Client: This site mixes acidic and basic side chains with exposed backbone and a few nonpolar residues. How does an antibody complement one charge without running into its neighbor? The target is an ArsR/SmtB family transcription factor from Neorhizobium galegae.

Target sequence: MTREFTFNAEKALARLELMSHPARYQVLEMVSGRELDVKTLVAAVGLKQSALSQHLKKLRDAGLVETRRDRQTIFYSCRDEAVGKILKTLSSLRSLRRIRS

Starting antibody Fv: VH: DVQLQESGPSLVKPSQTLSLTCSVTGDSITRRLWSWIRKFPGNRLEYMGYVYGKWEDYYNPSLKSRISITRDTSKNQYYLDLNSVTTEDTATYYCANGIPEYWGQGTLVTVSA VL: DIVLTQSPATLSVTPGNSVSLSCRASQSVTKFLHWYQQKSHESPRLLIKFVSILESGIPSRFSGSGSGTDFTLSINSVETEDFGMYFCQQDYNKPYTFGGGTKLEIK

Here is the predicted structure of the unmutated complex.
């Protein structure tokens, strides 16, 4: 009985909303299956560190990423199984959408 | 420091199962992505598959259903089983972690009668 | 499958000169492109992750650039320890694939 209430549409929609921002999507792609430090994420995403920190906070507060400290370095990884499955599905949708601007 | 070490037979007969062990120190195999990669004669690398936490396992379709990657968290080891091998499976086998940024030293496995 | 084509297959260089190695993807891998060095009888060593980010402990004479389908590994002032094989790898789409490699050798 109670297991049927573990799916929450509001939480699912909030997850999708967070994933829709290009910077947050890129972060989630990078840390899906990987553990990466903030320096790497800043360099790859190409935002100022303060802007990326705001996005990382949103992901952290929503439980989509988790952190681990190793001495002076903080590493990020994907915490949310549903995010991983969504990313896998999107990557498997090969060329279904035209990429014409 | 994460260290990975492959172990297992160096010679396997055709049609048998190739079984390798990766022993890991310096990190728990319950975290991050743990993979097997092989290098054929002639410098061709193939990503064979991985295990990642409790939510994803992946096997390269080129290996069809011949491959299995399993783990034993109490020993901090993970394993490769490759069934029904042929001489074309002769390669150096690496266990690896992450992107991968950490690699084992590799073990040459020859498939020969 | 995403095919990664590395060129040239062999690159001969005198130490002290600079070189560039090419990796071209059959379809976009965005920034999910990594570079490895492998010397004889050694395991691969990650040099550059996500196109341009140097792995810890890798000398600054190595650099990477590119995006989408065209990628370059550059080595400024090649040193004798740099000779060996270089591979690019993508982990954007499964199956994850490696390039065929470029052999960097002494001229």
């Amino acid at each position: 009985m109670t297991r049927e209430f573990t799916f929450n549409a509001e939480k699912a929609l909030a997850r999708l909303e967070l994933m829709s921002h290009p910077a947050r999507y890129q972060v989630l792609e990078m840390v899906s299956g990987r553990e990466l430090d903030v320096k790497t994420l800043v360099a790859a995403v190409g935002l100022k560190q303060s802007a990326l920190s705001q996005h990382l906070k949103k992901l952290r507060d929503a439980g989509l990423v988790e952190t681990r400290r190793d001495r002076q370095t903080i590493f990020y990884s994907c915490r949310d199984e549903a995010v991983g499955k969504i990313l896998k599905t999107l990557s498997s949708l090969r060329s279904l959408r035209r990429i014409r601007s | 420091d994460v260290q990975l070490q492959e172990s297992g037979p160096s010679l396997v007969k055709p049609s048998q199962t190739l079984s390798l062990t990766c022993s890991v120190t310096g990190d728990s195999i319950t975290r991050r992505l743990w993979s097997w990669i092989r290098k054929f004669p002639g410098n061709r690398l193939e990503y064979m598959g991985y295990v990642y936490g409790k939510w994803e396992d992946y096997y390269n379709p080129s290996l069809k259903s011949r491959i299995s990657i399993t783990r034993d968290t109490s020993k901090n080891q993970y394993y490769l089983d490759l069934n029904s091998v042929t001489t074309e499976d002769t390669a150096t086998y690496y266990c690896a972690n992450g992107i991968p940024e950490y690699w084992g030293q590799g073990t040459l496995v020859t498939v020969s009668a | 499958d995403i095919v990664l084509t590395q060129s040239p297959a062999t690159l001969s260089v005198t130490p002290g000169n600079s070189v560039s190695l090419s990796c071209r993807a059959s379809q976009s891998v965005t920034k999910f492109l990594h570079w490895y060095q492998q010397k004889s009888h050694e395991s691969p060593r990650l040099l550059i992750k996500f196109v341009s980010i140097l792995e810890s402990g890798i000398p600054s004479r190595f650099s990477g650039s590119g995006s989408g389908t065209d990628f370059t590994l550059s080595i400024n002032s090649v040193e004798t320890e740099d000779f060996g094989m270089y591979f690019c790898q993508q982990d954007y789409n499964k199956p994850y694939t490696f390039g065929g490699g470029t052999k960097l050798e002494i001229k």

Consultant: We can follow that mutation by mutation, comparing each design with the incumbent, the best so far. All structures and binding outcomes here are computed predictions, and none comes from an assay. Numbering is sequential along each chain and follows no antibody scheme. Binder residues are marked heavy or light; the rest are the target's.

Client: Heavy E56, in CDR-H2, forms a salt bridge with target K88. What does heavy E56L do?

Consultant: It ranks worse, and the complex has no reliable pose. Leucine cannot pair with lysine's charge, which probably accounts for the loss.

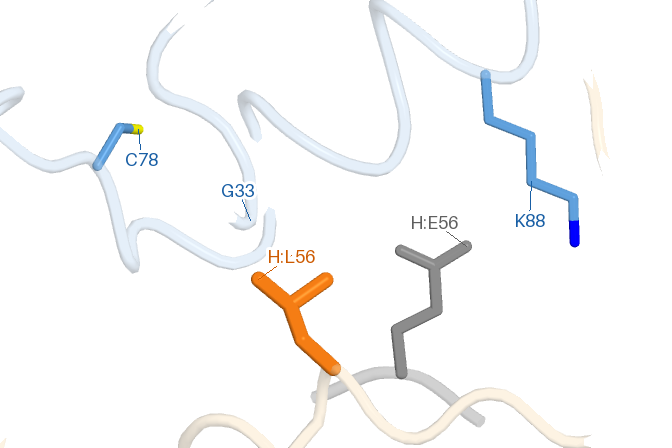
Heavy E56L is shown with the old side chain gray, the new one orange, and target G33, C78 and K88 blue. Dashes in these pictures mark polar contacts in a single prediction; the discussion ignores those that don't recur across predictions.

Client: Heavy L33 rests on target G33, and light F32 on E29, M30 and R34. What about heavy L33S + light F32W?

Consultant: Predicted affinity is about the same, so the incumbent stays. Heavy S33 adds a backbone-to-backbone hydrogen bond with G33, while light W32 keeps E29 and M30 but loses R34. Gains and losses may cancel.

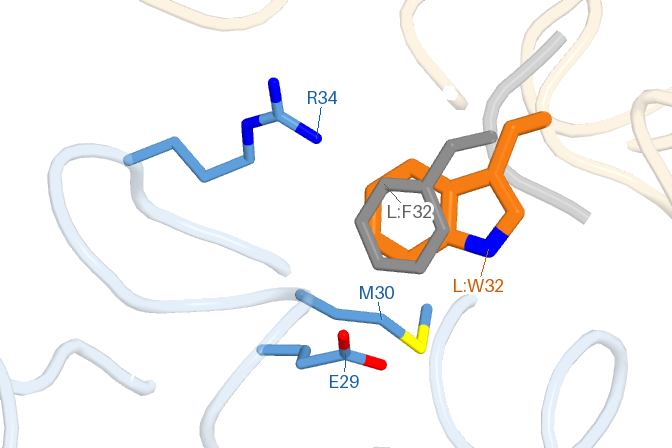
Light F32W is shown with target E29, M30 and R34.

Client: Light I53, in CDR-L2, lies against target A43 and A44. How does light I53Q fare?

Consultant: Computed binding goes down sharply, with no dependable placement of the antibody. The methyl groups of these helical alanines probably suit a hydrocarbon neighbor better than an amide that needs hydrogen-bond partners.

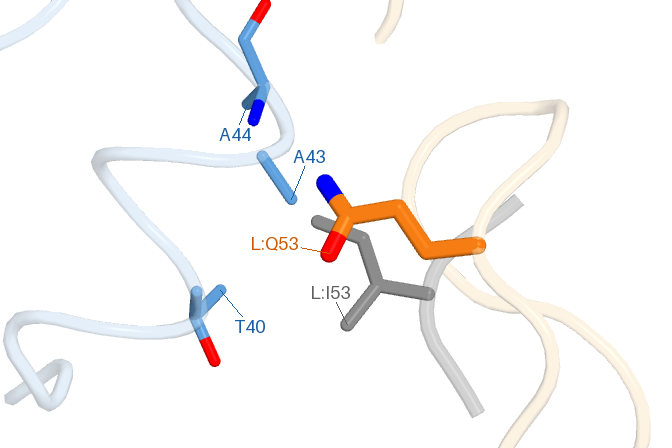
Light I53Q appears beside target T40, A43 and A44.

Client: Heavy R32, in CDR-H1, pairs with target E35 but sits near the positive R68. And heavy R32M?

Consultant: It ranks about level and is not kept. Methionine lies against R34 and E35, and heavy R31 takes over the E35 salt bridge, which may compensate.

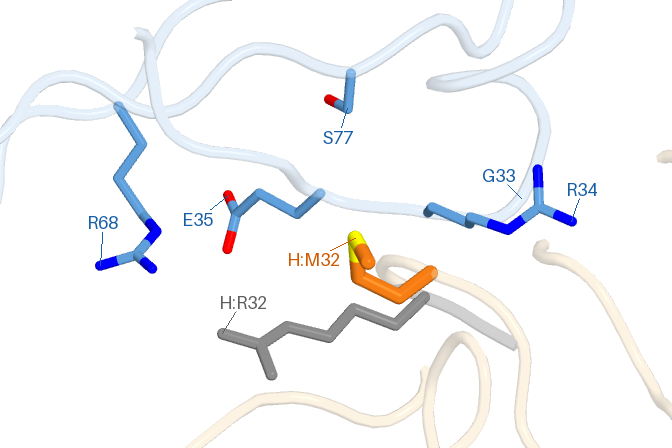
Heavy R32M is drawn with target R34, E35 and R68.

Client: What about heavy L33H + heavy Y52E + light I53M? Both old heavy residues touch target G33, and the isoleucine touches A43 and A44.

Consultant: That scores far below the incumbent, and its pose is uncertain. Disturbing the alanine contact is a plausible cause, but the three mutations cannot be separated.

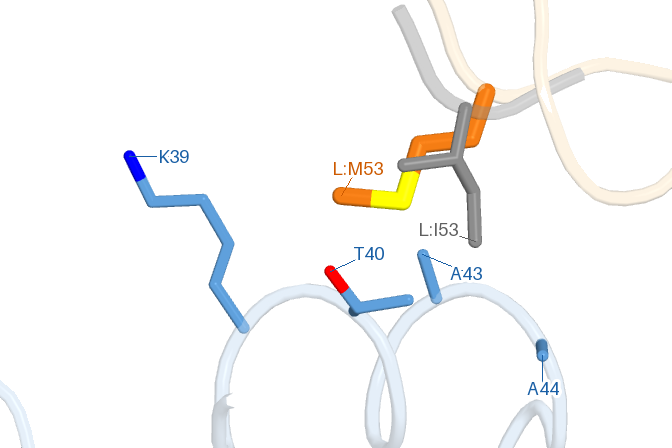
Light I53M is shown with target K39, T40, A43 and A44.

Client: Take heavy R32N + heavy W55G + light Y92R. The arginine pairs with target E35, the tryptophan has no steady partner, and the tyrosine grazes E29.

Consultant: The predicted effect is neutral, and the incumbent stays. Heavy N32 hydrogen-bonds to the E35 backbone, heavy G55 brushes R79, and light R92 forms a salt bridge with E29. One charge pair may be making up for another.

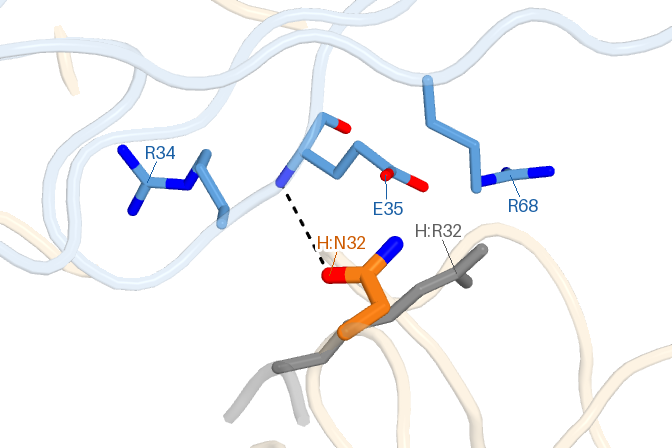
Heavy R32N appears with target R34, E35 and R68.

Client: Heavy L33F puts a ring where leucine meets target G33. What happens?

Consultant: Computed binding holds about steady, so leucine stays. Phenylalanine reaches R34 as well as G33, and heavy D27 pairs with R68, but heavy Y52 leaves G33. The new contacts bring no clear net benefit.

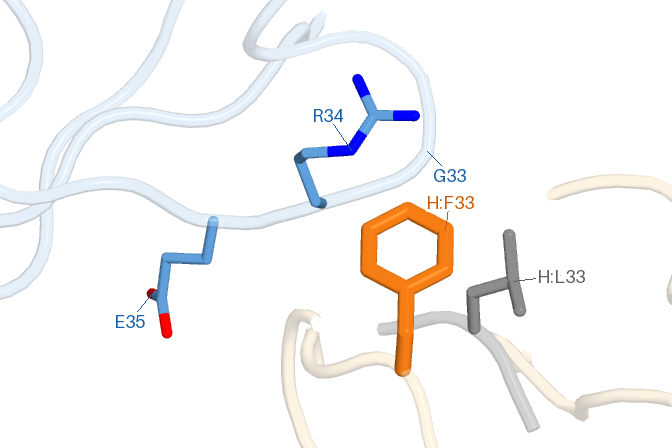
Heavy L33F is shown beside target G33, R34 and E35.

Client: Light F50 nestles among target M30, R34, L36 and T40, while light Y92 and light N93 skim E29 and S91. How does light F50H + light Y92D + light N93L do?

Consultant: Predicted affinity is much lower, and no convincing pose emerges. The smaller, more polar histidine may fit that largely nonpolar patch poorly, though an aspartate near E29 could also hurt.

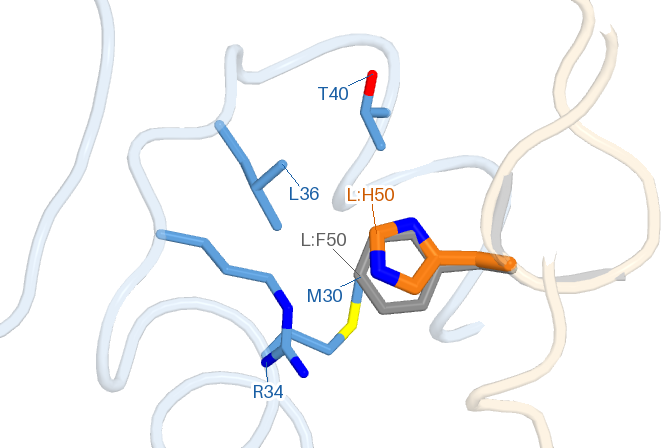
Light F50H is overlaid on the earlier design's pose, with target M30, R34, L36 and T40.

Client: Heavy R31 leans on target R68 despite their like charges, and heavy Y52 touches G33. What of heavy R31N + heavy Y52I?

Consultant: It scores below the incumbent. Heavy N31 only grazes E35, heavy I52 hardly reaches R79, and heavy D27 ends up near the similarly acidic D70. Lost packing may outweigh any relief from separating the arginines.

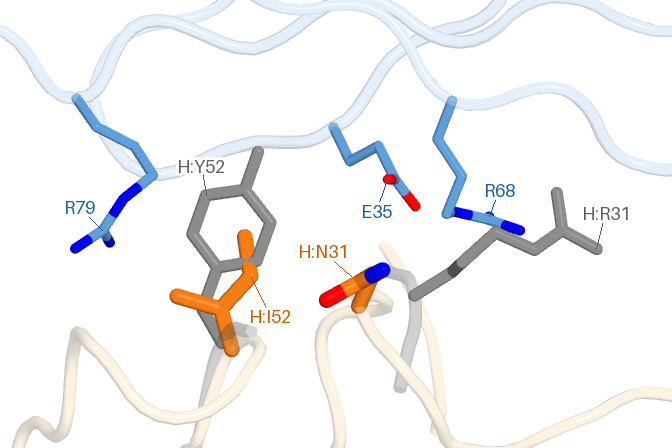
Heavy R31N + heavy Y52I is shown with target E35, R68 and R79, the old binder overlaid on the new pose.

Client: Light D91, in CDR-L3, holds target R34 through a salt bridge and a backbone hydrogen bond. What follows from light D91G?

Consultant: The predicted effect is strongly negative, with no trustworthy pose. The carboxylate is the likelier loss, since several earlier designs give up that backbone bond and still rank level. Glycine may also loosen the loop.

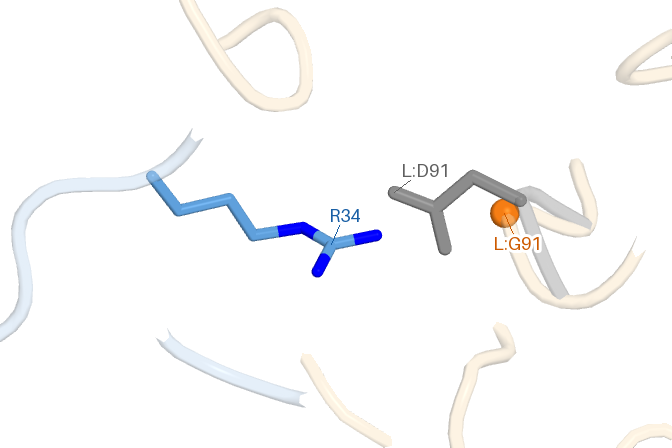
Light D91G is overlaid on the earlier design's pose, with target R34.

Client: Consider heavy L33Y + heavy K54R + light K31N. The leucine touches target G33, heavy K54 has no steady partner, and light K31 hydrogen-bonds to the A44 backbone.

Consultant: This ranks better and becomes the incumbent. The pose shifts: heavy Y33 lies on G33 and R34 and hydrogen-bonds to the G33 backbone, while heavy R54 pairs with E66, although near the positive R79. Light N31 only brushes Q26 and A44. Elsewhere, heavy W55 reaches D80 and heavy I99 reaches L36. The broader heavy-chain contact probably helps, but no single mutation can take the credit.

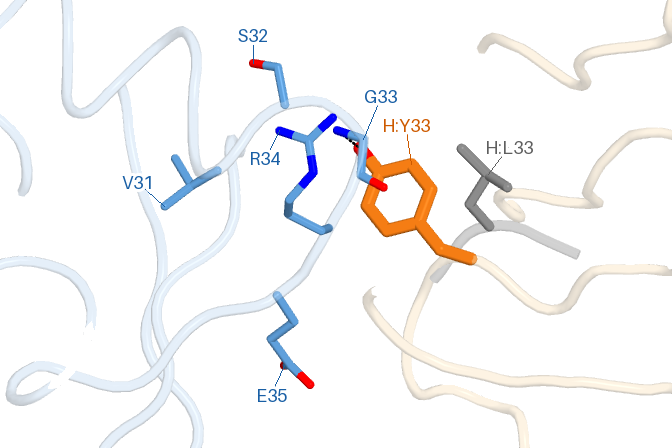
Heavy L33Y is drawn with target S32, G33 and R34.

Client: Now heavy R32 lacks a steady contact, heavy Y52 bonds to the target's C78 backbone, and light F50 covers M30, L36 and T40. What about heavy R32S + heavy Y52F + light F50L?

Consultant: Computed binding goes down steeply, and the binding geometry is unresolved. Phenylalanine lacks tyrosine's hydroxyl, and leucine lacks a broad aromatic face. Either loss could matter, as could the serine.

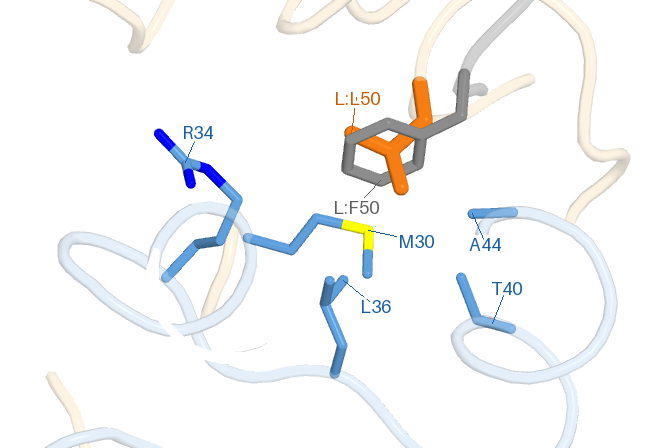
Light F50L appears with target M30, R34, L36 and T40.

Client: And heavy Y52W + heavy R54N, replacing the partners of the target's C78 backbone and E66?

Consultant: Predicted affinity is lower. Tryptophan settles against G33, S77 and R79, but asparagine finds no lasting partner. Heavy D27 also loses R68, and heavy I99 loses L36. The added packing apparently fails to repay the lost salt bridges.

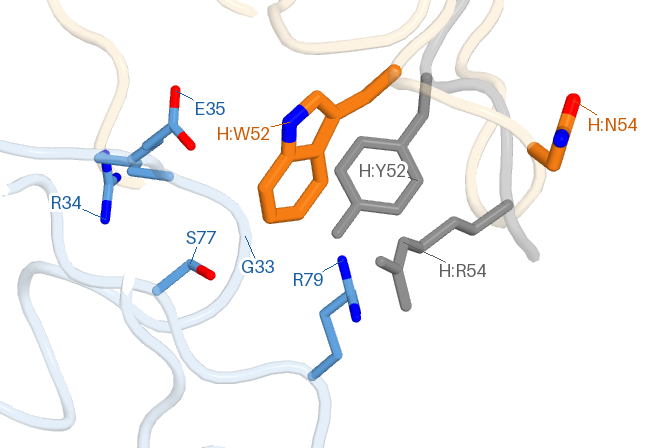
Heavy Y52W + heavy R54N is shown with target G33, S77 and R79, the old binder overlaid on the new pose.

Client: Heavy Y52D + heavy G53S changes that same C78 partner and a glycine with no steady contact. How does it compare?

Consultant: It scores above the incumbent and replaces it. Neither new residue holds the target steadily, so their own contacts do not explain the gain. However, heavy R32 now bonds to the C78 backbone, and heavy W55 rests on C78. The pair may act indirectly, by reshaping CDR-H2 or making room for the arginine.

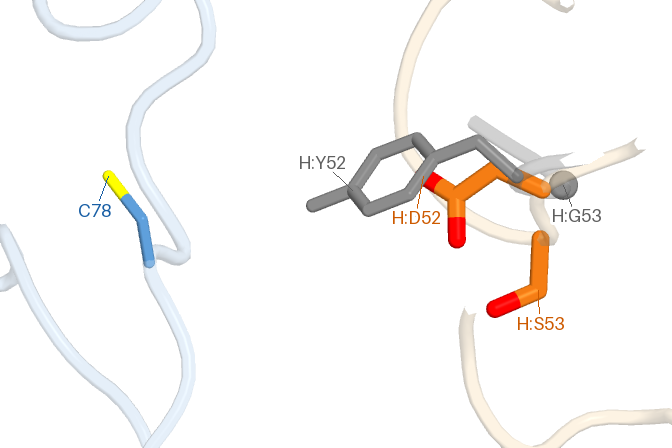
Heavy Y52D + heavy G53S is drawn with target C78.

Client: Light I53 still touches target A43 and A44, light N93 hydrogen-bonds to S91, and light K94 has no regular partner. What does light I53V + light N93F + light K94F do?

Consultant: It ranks far worse. Valine meets T40 and A43, light F93 lies on R94, and light F94 skims S91 and S95. The pose shifts, and despite new contacts elsewhere, heavy R32 loses both its C78 bond and a salt bridge with E66. Light-chain mutations may thus exact their cost across the interface.

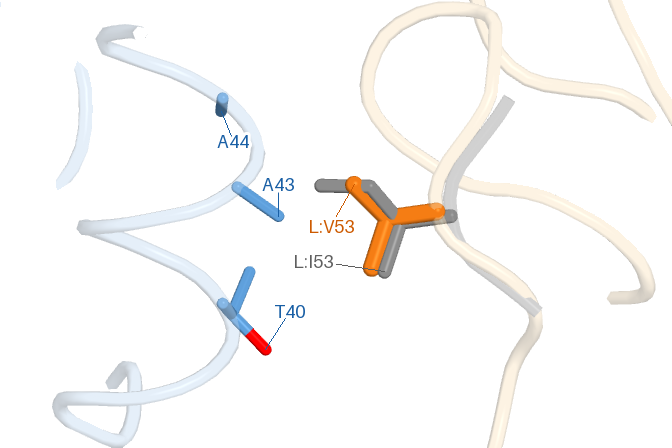
Light I53V is shown beside target T40, A43 and A44.

Client: In the incumbent, heavy R32 touches target E35 and S77, pairs with E66 and bonds to the C78 backbone. What about heavy R32N alone?

Consultant: The predicted effect is large and negative. Asparagine touches R34 and bonds to the E35 backbone, but seems too short to reach E66 and C78, and it carries no charge. Replacing this arginine is probably tolerated in the starting design because those contacts are absent there.

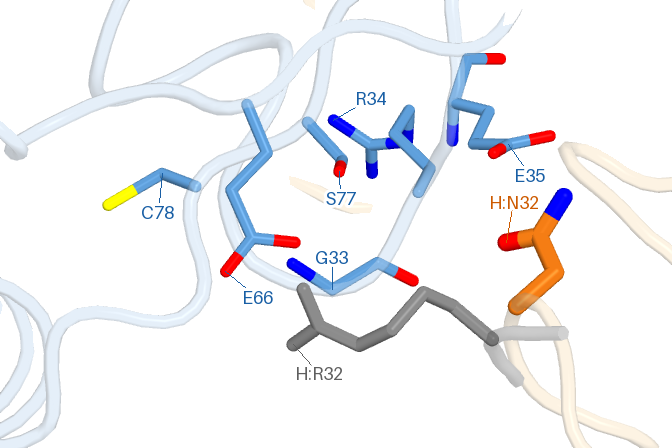
Heavy R32N appears with target R34, E35, E66, S77 and C78.

Client: Light Y92 now lies against target R94 and hydrogen-bonds to it. How does light Y92R fare by itself?

Consultant: Computed binding goes up, making this the incumbent. The arginine forms a salt bridge with E29, and heavy R31 gains one with D70. These likely outweigh the repulsion from nearby R94. In the earlier neutral combination, the accompanying mutations or the different pose may mask the benefit.

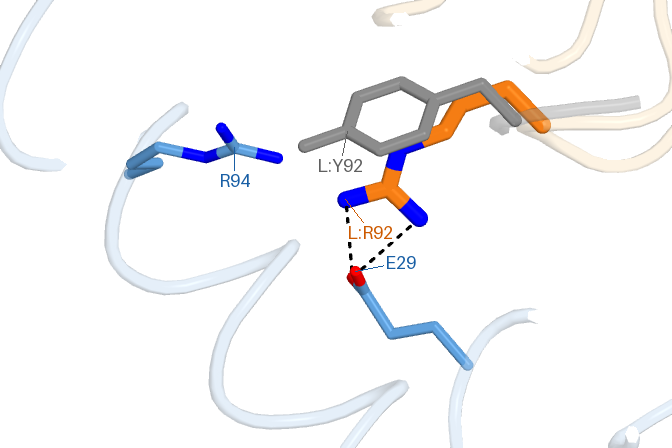
Light Y92R is shown with target E29 and R94.

Client: Heavy R32 keeps its contacts here and adds hydrogen bonds to target E35 and S77. What does heavy R32N do in this background?

Consultant: Predicted affinity is far lower. Asparagine merely rests on R34, while heavy R31 loses D70 and heavy Y33 loses R34. The arginine appears to position its CDR-H1 neighbors as well as making its own contacts.

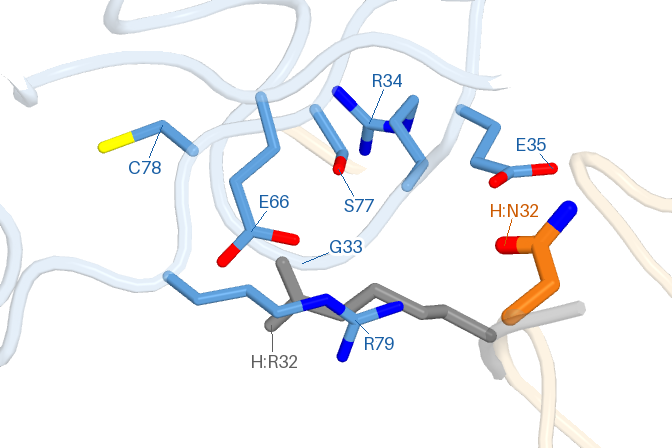
Heavy R32N is drawn with target R34, E35, E66, S77 and C78.

Client: Which design is best overall?

Consultant: The one carrying heavy L33Y + heavy Y52D + heavy G53S + heavy K54R + light K31N + light Y92R. It ranks far better than the start, and its interface is predicted with confidence.

Its sequence: VH: DVQLQESGPSLVKPSQTLSLTCSVTGDSITRRYWSWIRKFPGNRLEYMGYVDSRWEDYYNPSLKSRISITRDTSKNQYYLDLNSVTTEDTATYYCANGIPEYWGQGTLVTVSA VL: DIVLTQSPATLSVTPGNSVSLSCRASQSVTNFLHWYQQKSHESPRLLIKFVSILESGIPSRFSGSGSGTDFTLSINSVETEDFGMYFCQQDRNKPYTFGGGTKLEIK

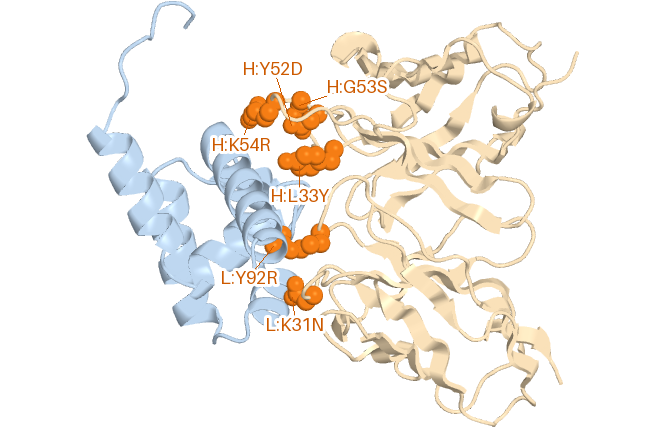
The whole final complex shows the target in pale blue, the binder in pale orange, and the side chains that differ from the start as orange spheres.

Client: So what does this target want from a binder?

Consultant: The predictions favor well-placed charges beside a nonpolar patch. Single mutations support an aspartate at light 91 for target R34, an arginine at light 92 for E29, and an arginine at heavy 32 once it can reach E66, S77 and the C78 backbone. They also support a nonpolar isoleucine at light 53 against A43 and A44.

With less certainty, because the mutations come in groups, they favor phenylalanine at light 50 over M30, L36 and T40, tyrosine at heavy 33 on the G33 loop, arginine at heavy 54 for E66, and aspartate and serine at heavy 52 and 53 in a supporting role.

They argue against putting polar side chains on the nonpolar patch, removing a salt bridge with nothing to replace it, or shortening an arginine that reaches several partners. A nearby like charge seems tolerable when the same side chain also finds an opposite one, and a position that looks dispensable in one pose can carry the interface in another.